Mutating a nanobody against a minor tail protein

The target was a minor tail protein, or possibly one domain of it: MTVAYRLVGVDGSEWDLSDPASPVRLVSDPEGTDGPPRDAAWQENVNQGGSYYKGQQDKQNVVKMRLRFGGGRGFTADECVDAAAGFRRALGTGRDLAEFHVVDEEEQSDRWQWVRCLGYEGPSLARLRAVQYVGDTQVSLTSDSSYWSSDPLDQTWMSGNLTGHTITNAGDLAAWPQWEITGPTTSLKIGLGTDAVAIANLGPTDVLVVDTDPTCPRVHVNGDDAWAGAIGRQSWRVPAPAGESIAVSITGAAARARLVLPQQHWASIR

The starting binder was a 114-residue nanobody: QVQLQESGGGLVQAGGSLRLSCAASGSSDSLDRVGWYRQAPGKQREFVAISVYLQYPYAGSVKGRFTISRDNAKNTVYLQMNSLEPEDTAVYYCNVRRRRTSYWGQGTQVTVSA

In silico complex, binder last:
Amino acid sequence: MTVAYRLVGVDGSEWDLSDPASPVRLVSDPEGTDGPPRDAAWQENVNQGGSYYKGQQDKQNVVKMRLRFGGGRGFTADECVDAAAGFRRALGTGRDLAEFHVVDEEEQSDRWQWVRCLGYEGPSLARLRAVQYVGDTQVSLTSDSSYWSSDPLDQTWMSGNLTGHTITNAGDLAAWPQWEITGPTTSLKIGLGTDAVAIANLGPTDVLVVDTDPTCPRVHVNGDDAWAGAIGRQSWRVPAPAGESIAVSITGAAARARLVLPQQHWASIR
Amino acid sequence: QVQLQESGGGLVQAGGSLRLSCAASGSSDSLDRVGWYRQAPGKQREFVAISVYLQYPYAGSVKGRFTISRDNAKNTVYLQMNSLEPEDTAVYYCNVRRRRTSYWGQGTQVTVSA
């Protein structure tokens, strides 16, 4: 099987649900790996039949799994019960996040969503102890996101080499860069393409962290909120466009500039 | 192959502070995801704090008291623990994940007396 499904539990445990040697395995491919569910809005045509499309919203994703516990591998009763108890702990209660991963082994890609298990009825422990097999336990994982994450682009440039760079967003969605800037800085402006925001000068021990996403913006200096002091009323207007390259705009001086670009995809593979 | 060595645990009175260190060896590459987990006697291991690129999620019970940080030049991750409470008593583990491989340290004991 070239696609593997893995859970990183809320306790940091790791579960390869596609491994035939695992005491907890998928019965079939999970649902919810092809892109977010969508609601469309329609306006009915009163005198003409049919409707016309008014738009849509991508909804929070849900991953649904059917799992087998034990069976086929010579597990002892205690091993089966321990695995079921361990898996229950890995799912948590929904207050902490787990990760659901789709791994394409041939392409060496790993896409994930942060997930919560808000309800779970585990396998019969009595049956697991008696016959070391429960073949169909259902799990639903509600994602905090509509989209799949992959490893971000992560580029660092040092003083003397801040200009002339481009980045490529490999994702399916426009992406807003995050910046980490190490001072000292002088007349620093940062952004993408022709978009640039002026940064108040940083001292030699200052570290600025910026998330340019307008829906969840953040500007911190040395861990403290520094929005007004660092950039005033400015904001970034140009994200990295999906599937395209864009020039990195850095002018002025800084000791070090690091750009981290989240990459998000409609689907869990390719 | 990454090997992790925790240090800095010990006995402290309630209200005190400790700084845990997790030194990574066997690789000079940047650490993408590094976290701290803890396990009290008779309880399941639980999440404490994680550093994921430029984000630092914390468990609700430790937010505002604990701070994760790292020094990539030394391949070391720190957990600064302030205002310690007896409920913080546990073995603390660091965890590093690189691509799809996870590495765990052996743990360091933290004991907070009333």
């Amino acid at each position: 099987m070239t696609v593997a499904y893995r859970l990183v539990g809320v306790d940091g445990s790791e579960w390869d649900l596609s491994d035939p040697a695992s005491p907890v395995r998928l019965v079939s491919d999970p649902e919810g790996t092809d892109g977010p569910p969508r609601d469309a809005a329609w306006q009915e045509n009163v005198n003409q039949g049919g409707s016309y499309y008014k738009g849509q919203q991508d909804k929070q994703n849900v991953v649904k799994m059917r799992l087998r516990f034990g069976g086929g591998r010579g597990f002892t009763a205690d091993e089966c019960v321990d695995a079921a108890a361990g898996f229950r702990r890995a799912l948590g209660t929904g207050r902490d996040l787990a990760e659901f991963h789709v791994v394409d082994e041939e392409e060496q890609s790993d896409r994930w969503q942060w997930v919560r298990c808000l309800g779970y009825e585990g396998p019969s422990l009595a049956r697991l102890r008696a016959v070391q097999y429960v073949g169909d336990t259902q799990v639903s994982l509600t994602s905090d996101s509509s989209y799949w994450s992959s490893d971000p682009l992560d580029q660092t440039w040092m003083s003397g080499n801040l200009t002339g760079h481009t980045i490529t967003n490999a994702g399916d969605l426009a992406a807003w860069p995050q910046w980490e800037i190490t001072g000292p800085t002088t007349s620093l402006k940062i952004g993408l393409g022709t978009d640039a925001v002026a940064i108040a000068n940083l001292g030699p021990t200052d570290v600025l962290v910026v998330d340019t996403d307008p829906t969840c913006p953040r500007v911190h200096v040395n861990g403290d909120d520094a929005w007004a002091g660092a950039i005033g009323r400015q904001s970034w207007r140009v994200p990295a466009p999906a599937g395209e390259s864009i020039a990195v705009s850095i002018t002025g001086a800084a000791a070090r500039a690091r750009l981290v670009l989240p990459q998000q995809h409609w689907a869990s593979i390719r | 192959q990454v090997q992790l060595q925790e240090s800095g645990g010990g006995l402290v009175q309630a209200g005190g502070s400790l700084r845990l260190s997790c030194a990574a060896s066997g690789s000079s590459d940047s650490l993408d995801r590094v976290g701290w987990y803890r396990q009290a006697p008779g309880k399941q291991r639980e999440f404490v704090a994680i550093s994921v690129y430029l984000q630092y999620p914390y468990a609700g019970s430790v937010k505002g008291r604990f701070t994760i940080s790292r020094d990539n030049a030394k391949n070391t991750v720190y957990l600064q623990m302030n205002s310690l409470e007896p409920e913080d008593t546990a073995v603390y583990y660091c965890n590093v994940r690189r691509r799809r491989t996870s590495y765990w340290g052996q743990g360091t004991q933290v004991t907070v007396s009333a």

Residues are numbered sequentially along each chain, without an antibody numbering scheme. The structures were generated by computer and the effects on binding were predicted from them, so nothing here was measured.

The site lay largely on the target's strands and loops. At the start, the nanobody's R33 in CDR1 and R97 in CDR3 formed salt bridges with target E99. In CDR2, Y53 rested on target P152 and V260, with L54 beside it against target residues 178 to 180. The framework also took part, with Y37, R45 and W104 meeting target D11 and G12, and Q44 reaching target R89. Each mutant was made from the running best and compared with it.

The first mutation was L54I, in CDR2. The leucine lay against target Q178, W179, E180 and V260, and its backbone hydrogen-bonded to target R218. This mutant was predicted to bind worse. Isoleucine touched only target Q178 and V209, and the hydrogen bond was gone. The two side chains are the same size, but isoleucine branches closer to the backbone, which probably fitted this patch less well.

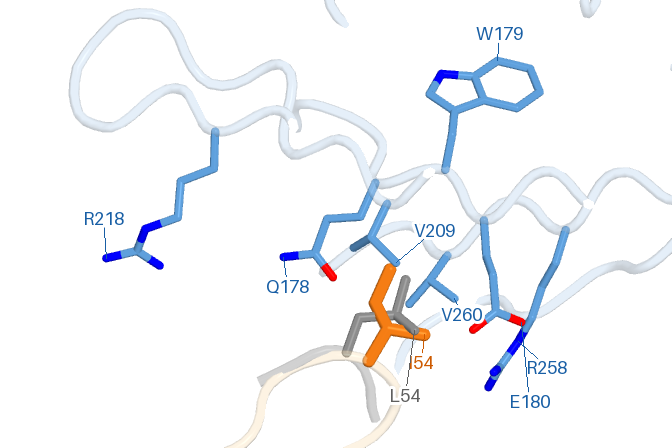
L54I near target Q178, W179, E180, V209, R218 and V260, with the old side chain gray, the new one orange and target residues blue. Throughout, dashed lines are the polar contacts of just the one model drawn; the text follows the consensus of the predictions, so the two can differ.

R99Q changed a CDR3 arginine that only grazed target Q108 and D110. Predicted binding stayed about the same, and the mutation was not kept. Glutamine still brushed target D110. Losing a charge so loosely engaged apparently cost little.

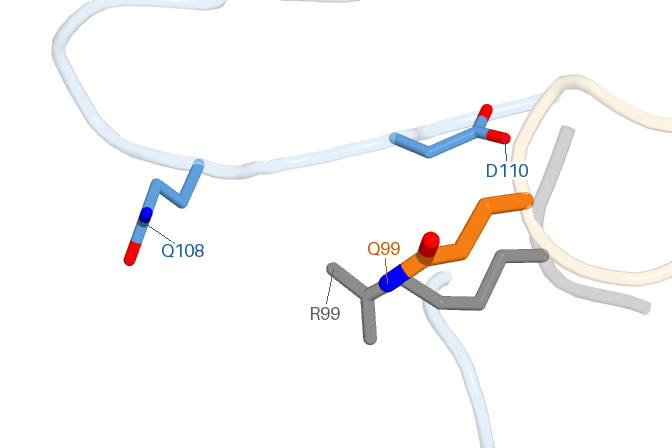
R99Q beside target Q108 and D110.

R33Y+R100D replaced two arginines. R33 held a salt bridge to target E99, while R100 leaned on target V103 and hydrogen-bonded through its backbone to target R6. The pair was expected to hurt badly. The mutant could not be placed reliably on the target, so its new contacts were unknown. Removing two positive charges and adding a negative one plausibly clashed with a site rich in acidic residues, but neither mutation was tested alone.

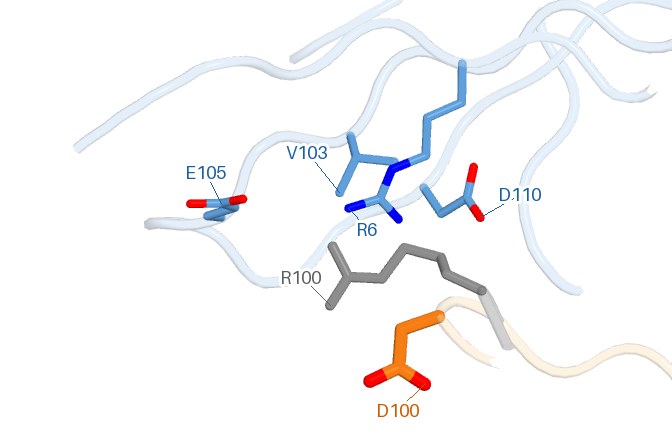
R100D with target R6, V103, E105 and D110.

Next came T101D, at a CDR3 threonine with no consistent contact with the target. The mutant was predicted to bind more tightly and became the running best. The aspartate made no lasting contact either. Elsewhere, the nanobody's I50 settled against target W114, while its D32 came near the like charge of target D154. An indirect effect on the loop is possible, but the contacts did not explain the gain.

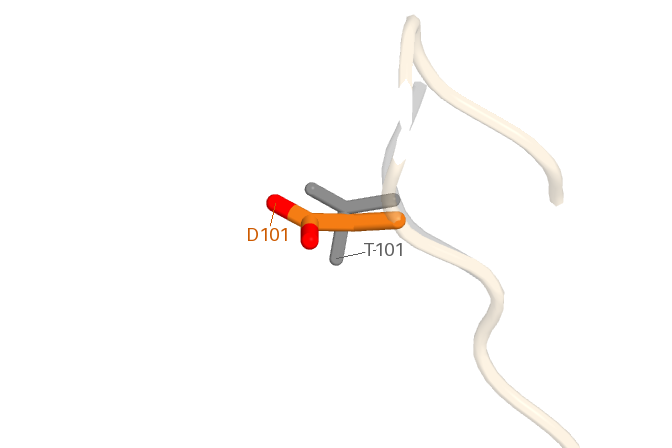
T101D, with no target residue near enough to be drawn.

I50V+R99F shortened the CDR2 isoleucine lying on target W114 and replaced R99, which in this design hydrogen-bonded to the backbone of target Q108. Weaker binding was predicted. Valine hardly reached the tryptophan, whereas phenylalanine spread across target V103, Q108, S109 and D110 and made a backbone hydrogen bond to target R6. That added contact may not have made up for what was lost at either position, though the two effects could not be separated.

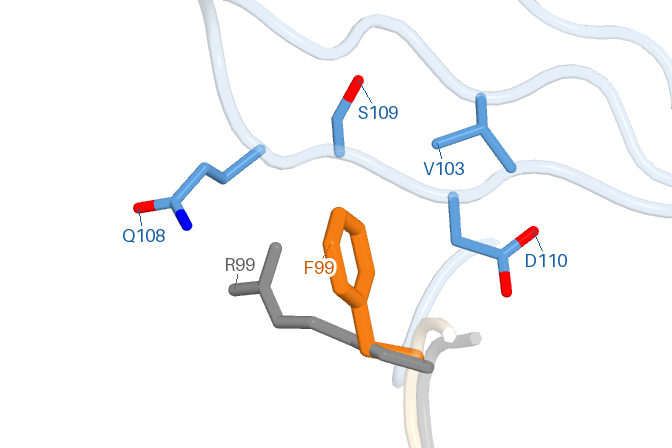
R99F among target V103, Q108, S109 and D110.

In R97P+R99K, both mutations fell in CDR3. R97 lay on target V8 and paired with target E99, and R99 had its hydrogen bond to target Q108. This mutant was predicted to bind far worse, and no dependable binding arrangement emerged. Proline cannot form a salt bridge and restricts the backbone, whereas lysine keeps the positive charge. R97P was therefore the likelier cause, although that was not tested separately.

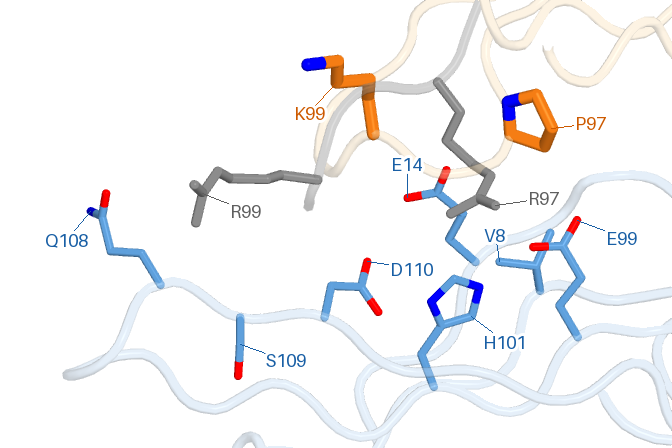
R97P+R99K laid onto the earlier design's pose, near target V8, E14, E99, H101, Q108 and D110.

V52Y put a large aromatic side chain in place of a CDR2 valine that touched target W114. The mutation was expected to help, and it joined T101D in the running best. Tyrosine packed against target W112 and P152 and hydrogen-bonded to target D151. The nanobody's R97 also gained a salt bridge to target E14. Aromatic rings pack well on tryptophan and proline, and this one probably reached surface that valine was too short to cover.

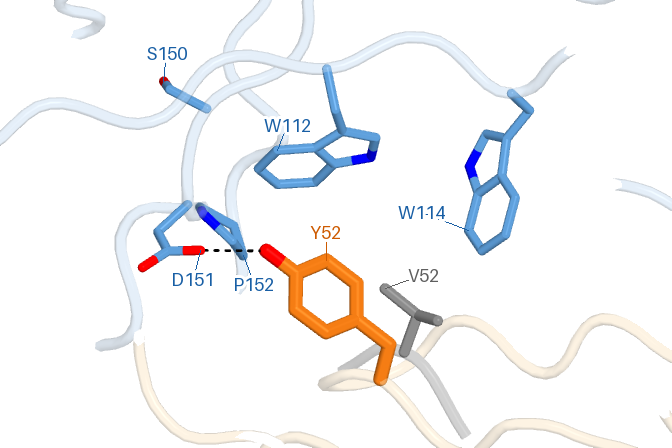
V52Y with target W112, W114, D151 and P152.

Y52S then exchanged that tyrosine, with its contacts to target W112, P152 and D151, for a small polar residue. The prediction was for much weaker binding. Serine kept no stable contact, and the bridge between the nanobody's R97 and target E14 disappeared. A hydroxyl group on so short a side chain could apparently replace neither the ring's packing nor its reach.

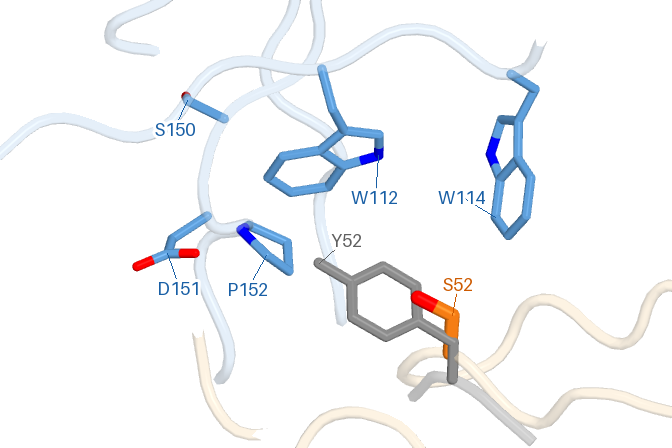
Y52S with target W112, W114, D151 and P152.

S102D altered a CDR3 serine that sat against target E14 and hydrogen-bonded to it. This mutation was expected to hurt a great deal. It put one carboxylate next to another, and repulsion in place of a hydrogen bond was the likely reason. New interactions elsewhere, including a salt bridge from the nanobody's R100 to target D16, did not compensate.

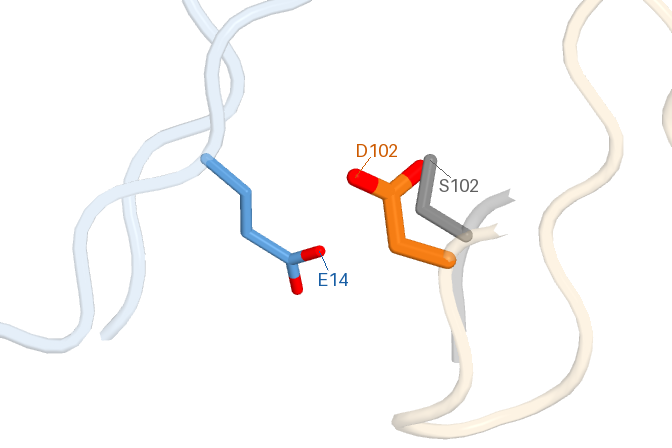
S102D next to target E14.

Y52I+L54N changed two CDR2 residues, the tyrosine on target W112, P152 and D151 and the leucine on target Q178, W179, E180 and V260. Predicted binding was far worse. The nanobody shifted on the target, leaving isoleucine on target W112 and W114 and asparagine on target P262, away from the leucine's patch. The nanobody's Q55 picked up target W114, while its Y53 lost target D154. Giving up both the ring and the leucine probably loosened the loop's hold, but their shares of the loss were unclear.

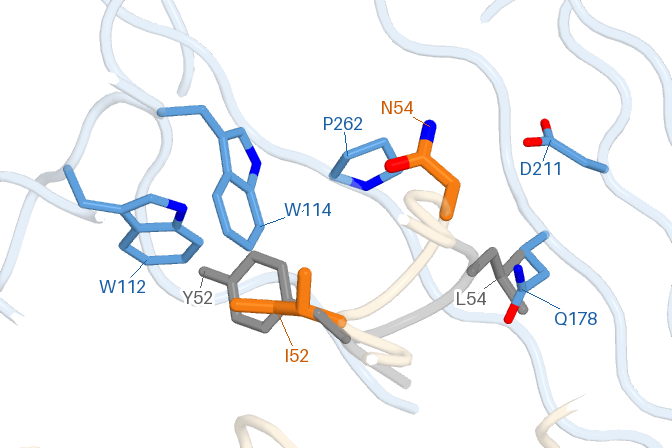
Y52I+L54N, with the old binder laid onto the new pose, near target W112, W114, Q178, D211 and P262.

I50R+Y52F replaced I50, which by then had no regular target contact, and removed the hydroxyl from Y52, the residue packed on target W112 and P152 and bonded to target D151. The mutant was predicted to bind better and became the running best. Arginine lay against target W114, and phenylalanine touched both W112 and W114. The nanobody's R33 switched its salt bridge from target E99 to D151, and its D32 gained one with target R258. Arginine's flat, charged end suits a tryptophan face, so fuller coverage of the two tryptophans may have helped, as may the rearranged salt bridges. Neither mutation could be credited alone.

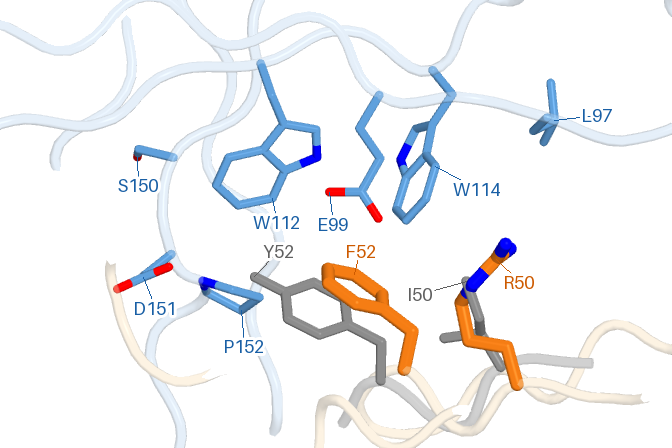
I50R+Y52F near target E99, W112, W114, D151 and P152.

Q55H changed a CDR2 glutamine that made only glancing contact with target Q178 and R218. It was expected to hurt. Histidine packed on target Q178 and hydrogen-bonded to it, so the contacts gave no clear reason for the loss.

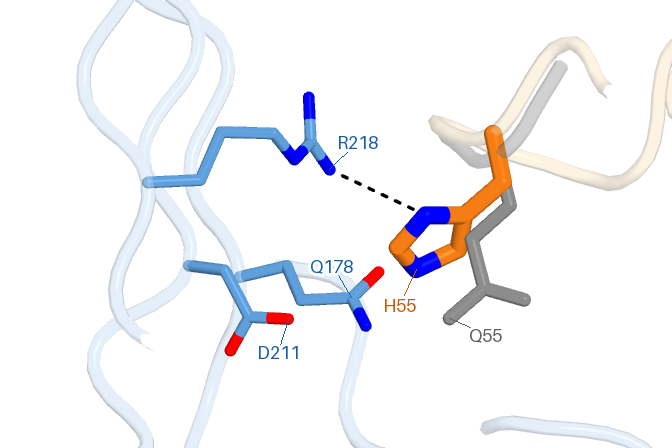
Q55H with target Q178, D211 and R218.

Q55R replaced the same lightly engaged glutamine with a longer, positive side chain. This mutant was predicted to bind more weakly. Arginine formed a salt bridge with target D211, but an exposed ion pair may gain little over contact with water. With histidine too, extra contact at this position had not improved the prediction.

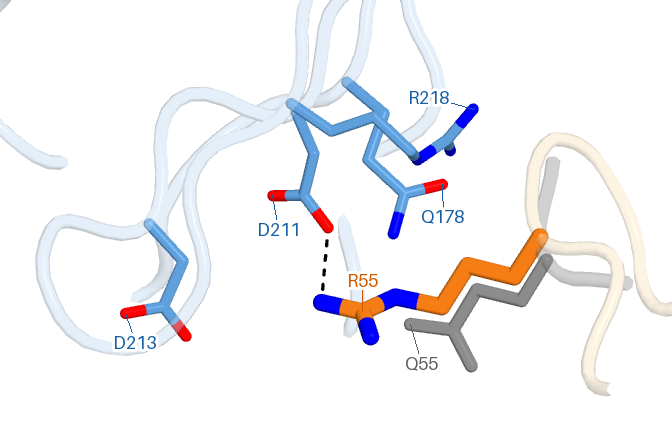
Q55R with target Q178, D211, D213 and R218.

F52Y+Q55R restored the hydroxyl to the ring lying on target W112 and W114, and again replaced the glutamine near target Q178 and R218. The combination was predicted to bind worse. Tyrosine touched only target W112, and arginine again paired with target D211. Since Q55R had been unfavorable alone, this did not establish that phenylalanine was better than tyrosine.

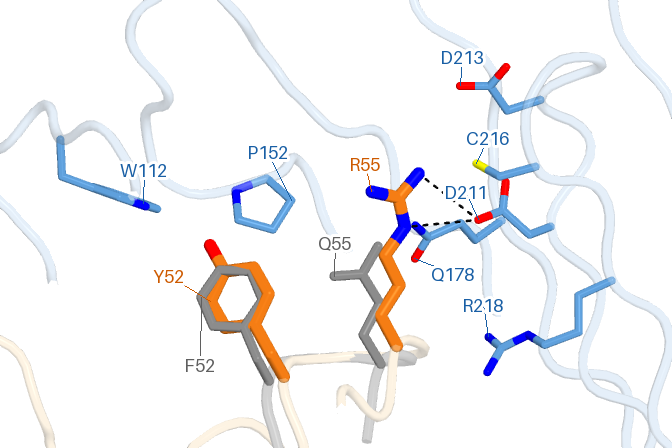
F52Y+Q55R with target W112, P152, Q178, D211 and R218.

The best design overall carried I50R+V52F+T101D relative to the start. Its interface was modelled with confidence, and it was predicted to bind far better than the starting nanobody.

Its sequence was: QVQLQESGGGLVQAGGSLRLSCAASGSSDSLDRVGWYRQAPGKQREFVARSFYLQYPYAGSVKGRFTISRDNAKNTVYLQMNSLEPEDTAVYYCNVRRRRDSYWGQGTQVTVSA

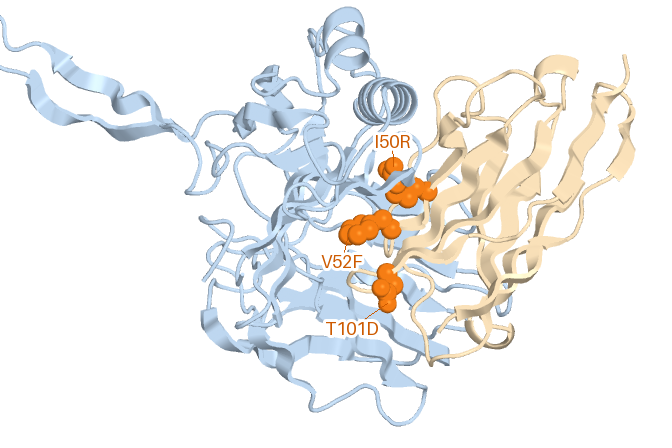
The final complex, with the target pale blue, the nanobody pale orange and the side chains that differ from the start as orange spheres.

For this target, the predictions favored a CDR2 that covered target W112 and W114, with an aromatic ring at nanobody position 52 and, alongside phenylalanine there, arginine at 50. They favored leucine at 54 against target Q178, W179, E180 and V260, and a neutral hydrogen-bonding serine at 102 facing target E14. Aspartate at 101 was preferred to threonine, for reasons that remained unclear. In the final model, the nanobody's R33, R97 and R100 paired with target D151, E14 and E105, its Y53 lay on target P152, D154 and V260, and its framework held target D11, G12 and R89.

The predictions argued against serine at nanobody position 52, isoleucine at 54, histidine or arginine at 55, and an acid at 102. They also argued against removing the arginines that faced the target's acids, although that evidence came only from double mutants. A new hydrogen bond or salt bridge did not by itself ensure tighter predicted binding.